Redesigning a minibinder against an ABM domain-containing protein

Target, an ABM domain-containing protein: MTIAGVSPGSGSQARSEQSNGGLPMKHYAMSTRTISDAINTSGLLVVAQWEAKEGEADKVAAILDSFLPEAQKDPGTKLFLIGRGKDNPAQFLFYELFQDEAAFKAHAESAYFKTYIAEQALPLLAKRERTQYTLL

Starting binder: SGLTPKEKALEEFKSLLASLMAAAYINDDEDEVVENFMKKNRGWLRENKGIIDAEEYAKRFLSRYDGFVSKKFIKRLVEEVKNA

Backbone model:
């Protein structure tokens, strides 16, 4: 079950946004719903690991800042997290849960994926790996 | 608004090549990726053959992705575009 970027008037959502003090809001696919709601149905789990080329890590991070809200708003996205390596800030981890394979395909074929990932990020990568899992 | 036919065609081709890279990202079978791209876009390539130099544009575009996709992939894709 994917949470759209607009929550149904929940006080929790409103308080969360008020507490940010004007900082950019990152949308996590479960912002108005619990993790239990996100994982109560079967889904496709995609894990990706990137390493940016020397000198490109901050540029990759900036691209991903623009990409992440779009991926999280996608109705087929149940959960979409991106982490940056604590010991090696050129490394990025993607933890992506989609409703099913069709939802993942729609994500990969989207205008936002083409713009941010295919056109901007991919040429900046030295390495990448991507593995799919069926959610138990 | 203001784009020449060549500029419009190049923007369209850039978009098609970006879609190709998205497909290559999610499908490790590089031959299948090239085959599907050509099946979908050969007509467009033929229609625009006199308008743009698709071979030269594809070479330049794909060179940015060397290492991400194999040199064999790049060579095959450019050859298929040339011969469309």
């Amino acid at each position: 079950m994917t949470i759209a970027g607009v929550s149904p008037g929940s006080g929790s959502q409103a308080r969360s946004e008020q507490s940010n003090g004007g900082l950019p809001m990152k949308h996590y696919a479960m912002s108005t719903r619990t993790i239990s709601d996100a994982i109560n149905t079967s889904g496709l789990l995609v894990v990706a690991q990137w390493e940016a080329k020397e000198g490109e890590a901050d540029k990759v991070a900036a691209i991903l800042d623009s990409f992440l809200p779009e991926a999280q708003k996608d109705p087929g996205t149940k959960l979409f997290l991106i982490g940056r390596g604590k010991d090696n800030p050129a490394q990025f981890l993607f933890y992506e849960l989609f409703q099913d394979e069709a939802a993942f395909k729609a994500h990969a074929e989207s205008a936002y994926f083409k713009t941010y990932i295919a056109e901007q990020a991919l040429p900046l990568l030295a390495k990448r790996e991507r593995t799919q899992y069926t959610l138990l | 608004s203001g784009l020449t036919p060549k500029e419009k065609a190049l923007e369209e081709f850039k978009s098609l090549l970006a879609s190709l890279m998205a497909a290559a990202y999610i499908n490790d079978d590089e031959d299948e990726v090239v085959e599907n791209f050509m099946k979908k876009n050969r007509g467009w390539l033929r229609e625009n053959k006199g308008i743009i130099d698709a071979e030269e544009y594809a070479k330049r575009f794909l060179s940015r992705y060397d290492g991400f996709v194999s040199k064999k992939f790049i060579k095959r894709l450019v050859e298929e575009v040339k011969n469309a």

All structures and effects on binding described here came from computational prediction, and none was measured in a laboratory.

Mutant 1. Isoleucine in place of Ala18 and glutamate in place of Tyr25, both in the binder's first helix: a better predicted binder than the starting design. Ile18 packed against target Lys114 and Glu119, as alanine had. Glu25 gave up tyrosine's hydrogen bond to target Trp50 but formed a salt bridge with Arg128, still touching Phe113 and Leu122. Binder Lys14 and Asp28 gained salt bridges to target Glu119 and Arg130, respectively. Better charge pairing may have helped, though neither edit could be credited alone. This mutant became the baseline.

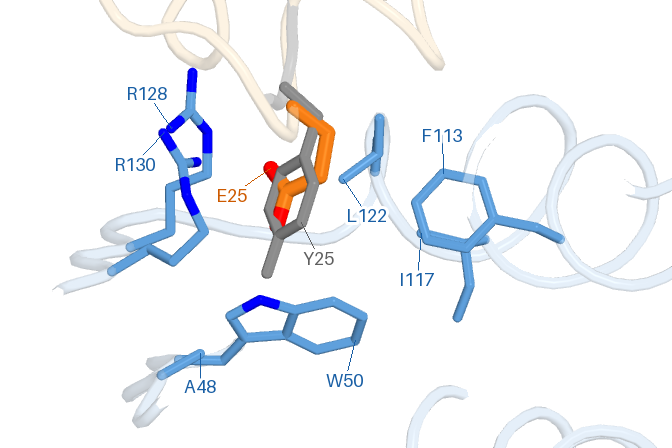
Glutamate in place of Tyr25 near target Trp50, Phe113, Arg128 and Arg130, with the old side chain gray, the new one orange and target residues blue. The close-ups each come from a single predicted structure, whose polar contacts are dashed; the text follows the consensus of the predictions, so the two can differ.

Mutant 2. In this binder, asparagine in place of Ile26 (first helix) and tyrosine in place of Phe68 (a loop) reduced predicted binding. Asn26 still touched target Phe104 and Ala108 but lost the backbone hydrogen bond to Arg130, while Tyr68 kept phenylalanine's contacts with Leu122 and Arg128. A polar amide may have suited its nonpolar neighbors poorly, but either edit could have been responsible. Both were discarded.

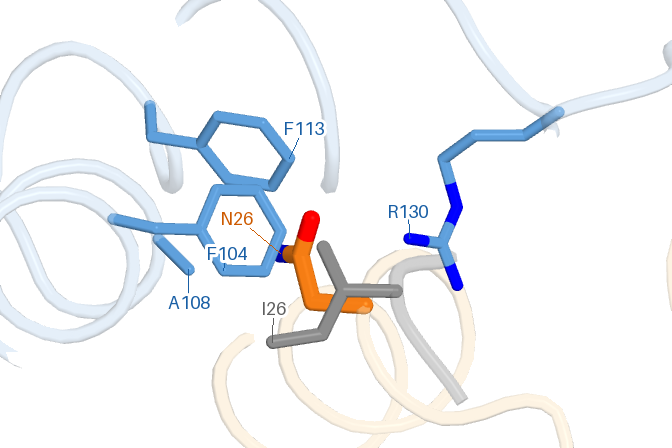
Asparagine in place of Ile26, near target Phe104, Ala108 and Arg130.

Mutant 3. Arginine in place of Ile18 was worth a look, because it severely impaired predicted binding. Arg18 kept the packing against target Lys114 and Glu119 and even added a salt bridge to the latter, so the contacts did not explain the loss. Holding a positive charge beside Lys114 may have been costly. Ile18 stayed.

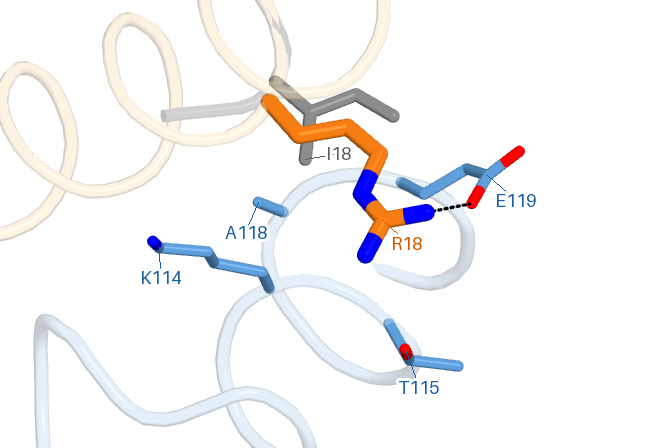
Arginine in place of Ile18, near target Lys114 and Glu119.

Mutant 4. Tryptophan in place of Ser19, in the first helix, could be called neutral for predicted binding. Serine had hydrogen-bonded to target Lys114, whereas the indole ring packed against it. One interaction apparently compensated for the other, and the baseline was unchanged.

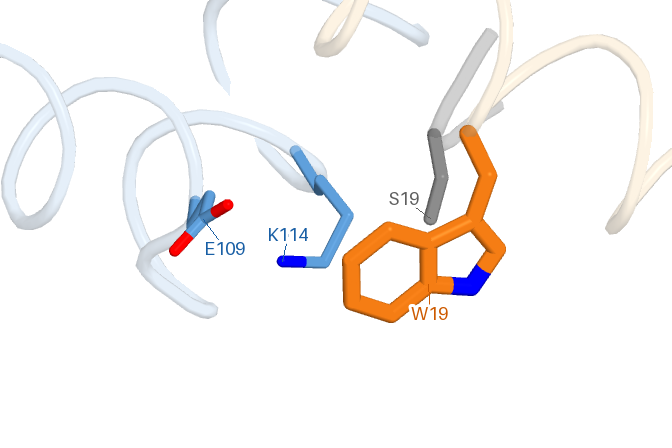
Tryptophan in place of Ser19, near target Glu109 and Lys114.

Mutant 5. Asparagine in place of Tyr65, in the third helix: a far worse predicted binder. Tyrosine had packed against target Leu122 and Pro123 and hydrogen-bonded to the backbone of Ala118. Asparagine only grazed these residues, probably being too short and polar to replace the ring. Tyr65 was retained.

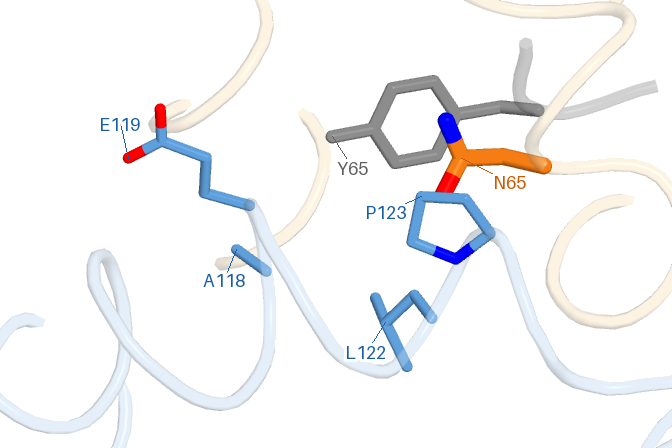
Asparagine in place of Tyr65, near target Ala118, Leu122 and Pro123.

Mutant 6. In this binder, phenylalanine in place of Ile26 and tyrosine in place of Phe68 weakened predicted binding. Phe26 kept isoleucine's contacts and added packing against target Phe113 and Arg130, while Tyr68 again matched phenylalanine's contacts. Nothing in these contacts accounted for the decline. Tyr68, shared with mutant 2, was a possible cause but was never tested alone. Neither edit was kept.

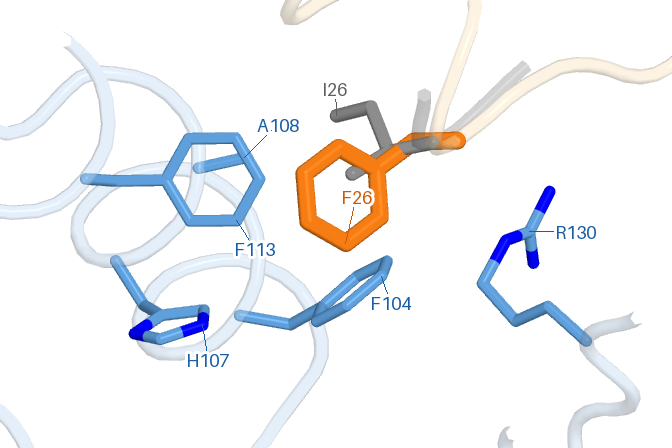
Phenylalanine in place of Ile26, near target Phe104, Ala108, Phe113 and Arg130.

Mutant 7. Asparagine in place of Ala22 and methionine in place of Ile26, both in the first helix, merited a look, because they greatly impaired predicted binding. Asn22 stayed against target Phe113 and added a hydrogen bond to the Ala108 backbone. Met26 preserved the packing on Phe104 and Ala108, but both its backbone hydrogen bond and binder Asp28's salt bridge to target Arg130 disappeared. The new side chains may have nudged the helix out of position. The pair was dropped.

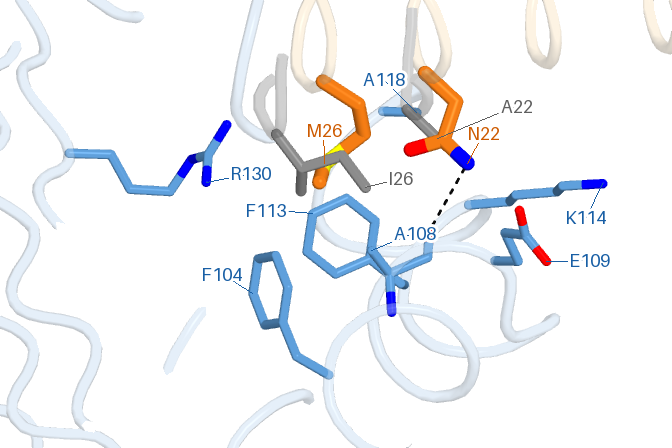
Asparagine in place of Ala22 and methionine in place of Ile26, near target Phe104, Ala108, Phe113 and Arg130.

Mutant 8. Histidine in place of Ile18 counted as a loser for predicted binding. It touched the same target residues, Lys114 and Glu119, but binder Lys14 lost its salt bridge to Glu119, while binder Ser15 regained a hydrogen bond to Lys114. A flat, polar ring perhaps fitted the carbon portions of these target side chains less well. The baseline stood.

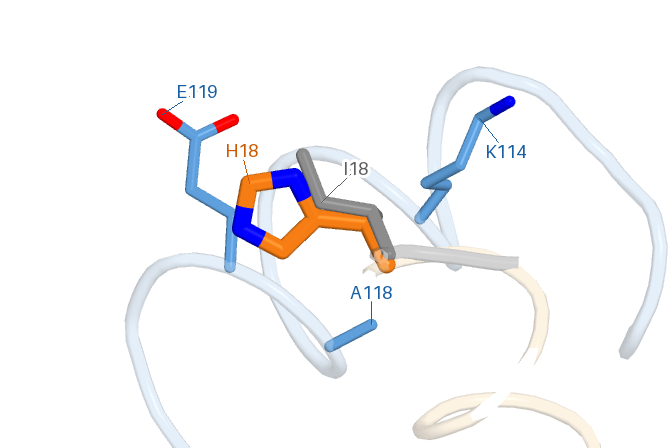
Histidine in place of Ile18, near target Lys114, Ala118 and Glu119.

Mutant 9. Valine in place of Glu25: little change in predicted binding. Valine kept the contact with target Phe113 and the backbone hydrogen bond to Arg130, but lost Leu122 and the Arg128 salt bridge. That bridge was apparently dispensable, although a new one between binder Asp66 and target Lys53 may have offset its loss. Glu25 remained.

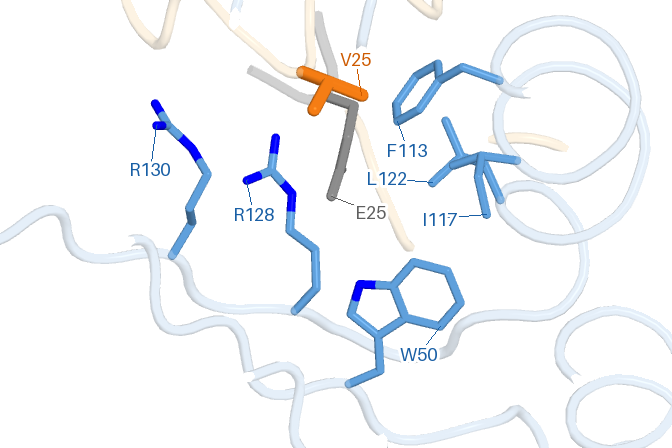
Valine in place of Glu25, near target Phe113, Leu122, Arg128 and Arg130.

Mutant 10. In this binder, glutamate in place of Asp28 (a loop) and tyrosine in place of Arg64 (third helix) sharply reduced predicted binding. Aspartate had formed salt bridges with target Arg128 and Arg130, whereas Glu28, despite its identical charge, scarcely reached Arg130. Tyr64 lost arginine's hydrogen bond to the target's Glu119 backbone and only brushed Lys53 and Pro123. Either loss could have mattered, and both edits were discarded.

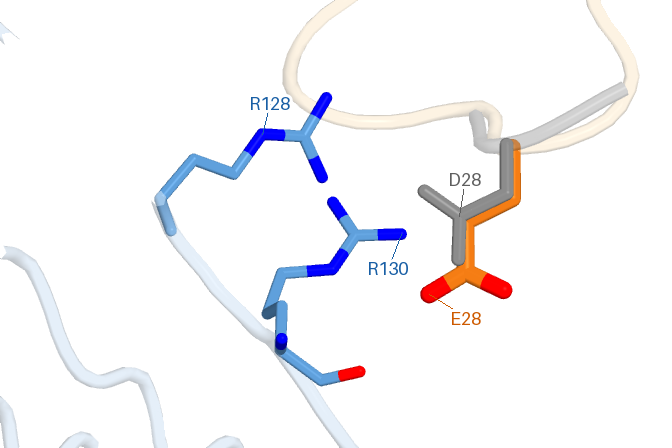
Glutamate in place of Asp28, near target Arg128 and Arg130.

Mutant 11. Valine in place of Phe68 deserved a look, because it improved predicted binding. Valine preserved the packing against target Leu122 and Arg128, and its backbone gained a hydrogen bond to Arg128. The smaller side chain probably let the loop settle closer to this target strand. Binder Arg64 lost its hydrogen bond to target Glu119, suggesting that this bond was not essential. This mutant became the baseline.

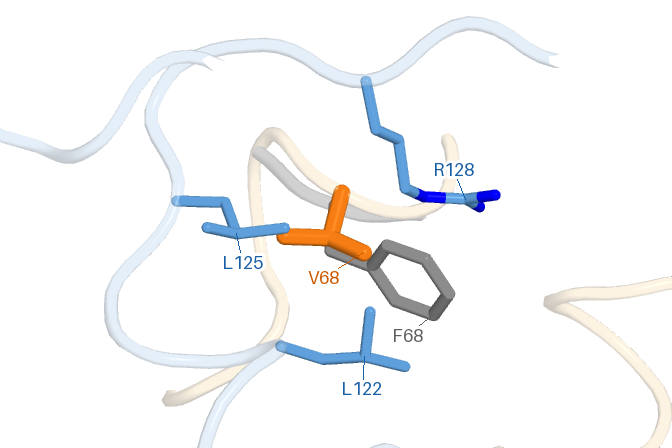
Valine in place of Phe68, near target Leu122, Leu125 and Arg128.

Mutant 12. Glutamine in place of Met21, in the first helix, rated as neutral for predicted binding. Both side chains made only glancing contact with target Ala118 and Leu122, which may be why a polar residue of similar size was tolerated. Met21 stayed.

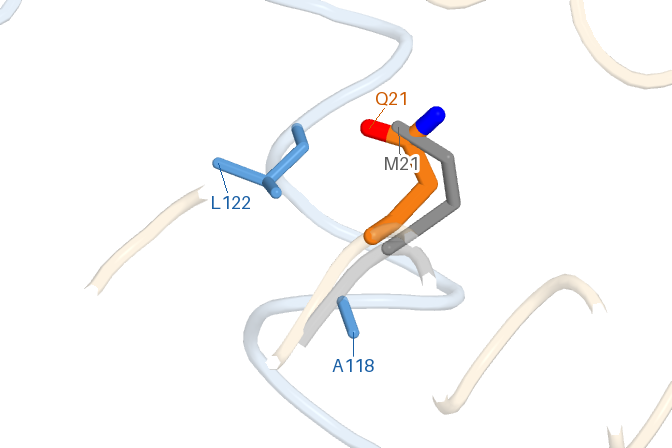
Glutamine in place of Met21, near target Ala118 and Leu122.

Mutant 13. Isoleucine in place of Val69, in a loop: essentially no change in predicted binding. Valine had only skimmed target Arg128, and isoleucine made no lasting contact with the target. A few polar contacts appeared elsewhere without evident benefit, and the edit was not carried forward.

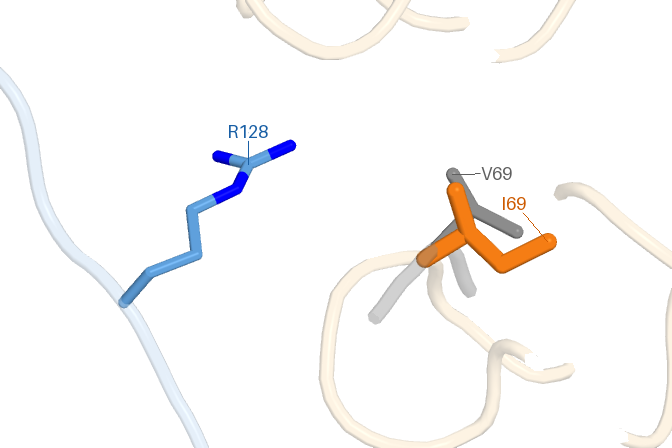
Isoleucine in place of Val69, near target Arg128.

Mutant 14. In this binder, tryptophan in place of Ala22 greatly reduced predicted binding. Alanine had touched only target Phe113. Tryptophan also reached Glu109, Lys114 and Ala118 and hydrogen-bonded to the Ala108 backbone. However, binder Lys14 lost its salt bridge to target Glu119, and binder Ile26 left target Phe104. Consistent with mutant 7, a larger residue here seemed to dislodge contacts along the helix. Ala22 was retained.

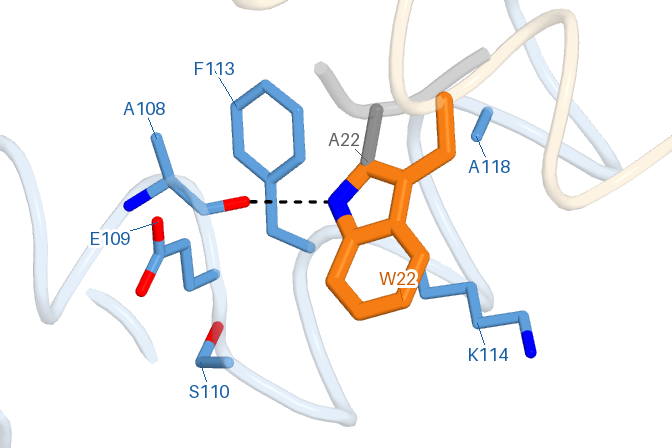
Tryptophan in place of Ala22, near target Ala108, Glu109, Phe113 and Lys114.

Mutant 15. Tryptophan in place of Asn27 (a loop) and valine in place of Tyr65 were worth examining, because they severely impaired predicted binding. Residue 27 had little contact with target Arg130 in either form. Val65 still packed against target Leu122 and Pro123 but could not hydrogen-bond to the Ala118 backbone. Mutant 5 made the loss of tyrosine the likelier cause, though Trp27 could not be excluded. Both edits were dropped.

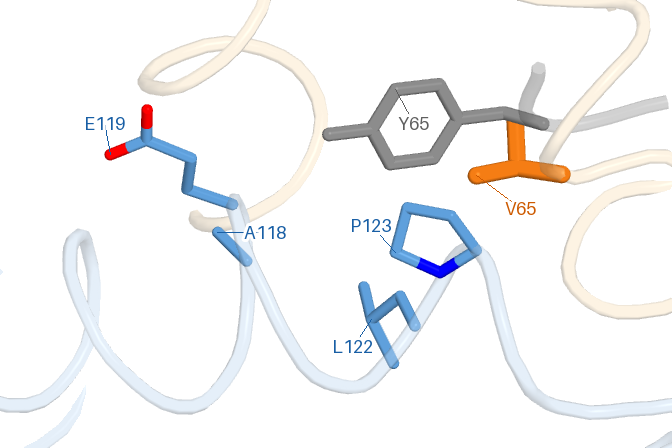
Valine in place of Tyr65, near target Ala118, Leu122 and Pro123.

Mutant 16. Methionine in place of Ile18 came out as a loser for predicted binding. It packed against target Glu119 but no longer against Lys114. Since arginine and histidine had also fared worse, the site seemed to favor isoleucine's compact, branched shape as well as its nonpolar character. Ile18 stayed.

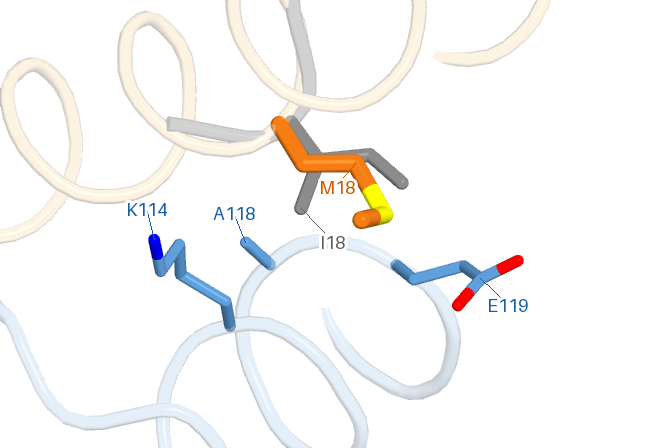
Methionine in place of Ile18, near target Lys114, Ala118 and Glu119.

Mutant 17. Proline in place of Glu25 and alanine in place of Val68: a worse predicted binder. Pro25 lost glutamate's packing, salt bridge and backbone hydrogen bond, leaving only a faint contact with target Arg130. Ala68 kept its contact with target Leu122 and its backbone bond to Arg128, but no longer packed against that arginine. Proline may have distorted the helix, although the two effects were not separated. The baseline stood.

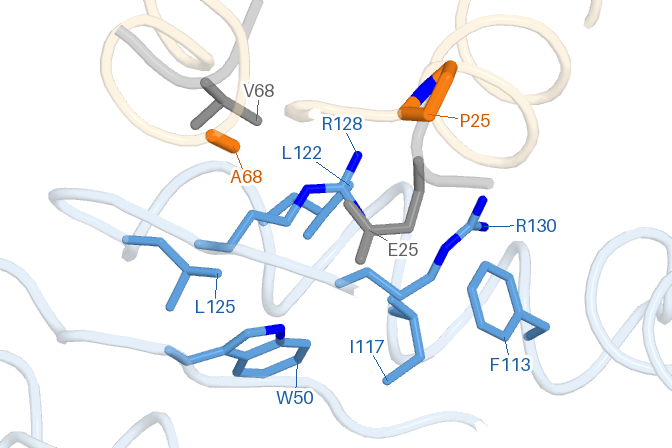
Proline in place of Glu25 and alanine in place of Val68, near target Phe113, Leu122, Arg128 and Arg130.

Mutant 18. In this binder, tyrosine in place of Met21 lowered predicted binding. Like methionine, it hardly engaged target Ala118 and Leu122, but its neighbors shifted. Binder Ala22 left target Phe113, and binder Glu25 exchanged packing on target Leu122 and Arg128 for Phe104 and Ala108. The bulky ring may have displaced the helix where glutamine had not. The edit was discarded.

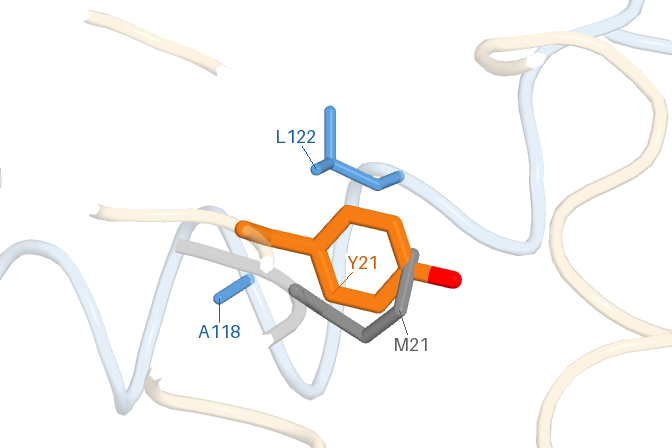
Tyrosine in place of Met21, near target Ala118 and Leu122.

Mutant 19. Valine in place of Ile26 and threonine in place of Val68 were worth a look, because they hardly moved predicted binding. Val26 kept isoleucine's contacts with target Phe104, Ala108 and Arg130. Thr68 kept valine's contacts and also touched target Leu125. Both replacements branch at the beta carbon, like the residues they replaced, which probably preserved the fit. The baseline was unchanged.

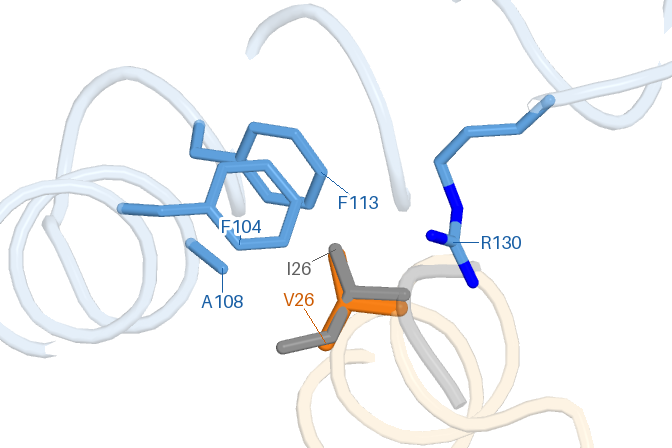
Valine in place of Ile26, near target Phe104, Ala108 and Arg130.

The best design was mutant 11, with isoleucine in place of Ala18, glutamate in place of Tyr25 and valine in place of Phe68. It was predicted to bind far better than the starting design, and its interface was modelled with confidence.

Final binder: SGLTPKEKALEEFKSLLISLMAAAEINDDEDEVVENFMKKNRGWLRENKGIIDAEEYAKRFLSRYDGVVSKKFIKRLVEEVKNA

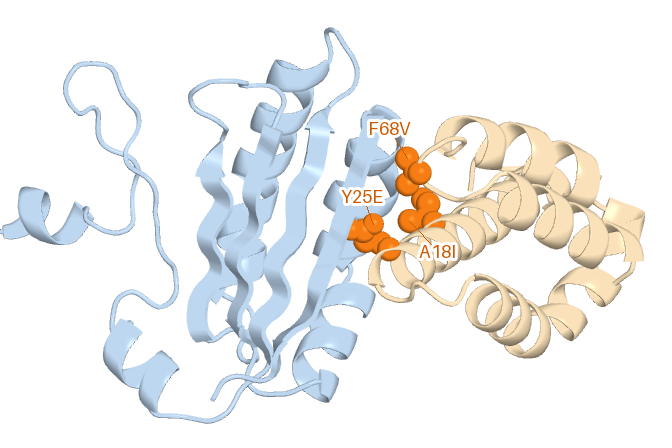
The final complex, with the target pale blue, the binder pale orange and the side chains that differ from the start shown as orange spheres.

Against this target, the predictions favored compact, nonpolar side chains along the binder's first helix: isoleucine at 18 against target Lys114 and Glu119, alanine at 22 against Phe113, and isoleucine or perhaps valine at 26 against Phe104 and Ala108. They favored tyrosine at 65, which both covered target Leu122 and Pro123 and reached the Ala118 backbone. At 68 they favored a small, branched residue whose backbone could bond to target Arg128.

Around this packing, the favored design paired binder Lys14 with target Glu119, Glu25 with Arg128 and Asp28 with Arg130, and the backbone at 25 and 26 also bonded to Arg130. There was some freedom, with valine tolerated at 25, tryptophan at 19, glutamine at 21 and isoleucine at 69. The predictions disfavored long or polar residues at 18, bulk at 22, an aromatic ring at 21, shorter replacements for Tyr65 and possibly proline at 25. Added contacts were no guarantee of better predicted binding, particularly when a larger side chain gained them at its neighbors' expense.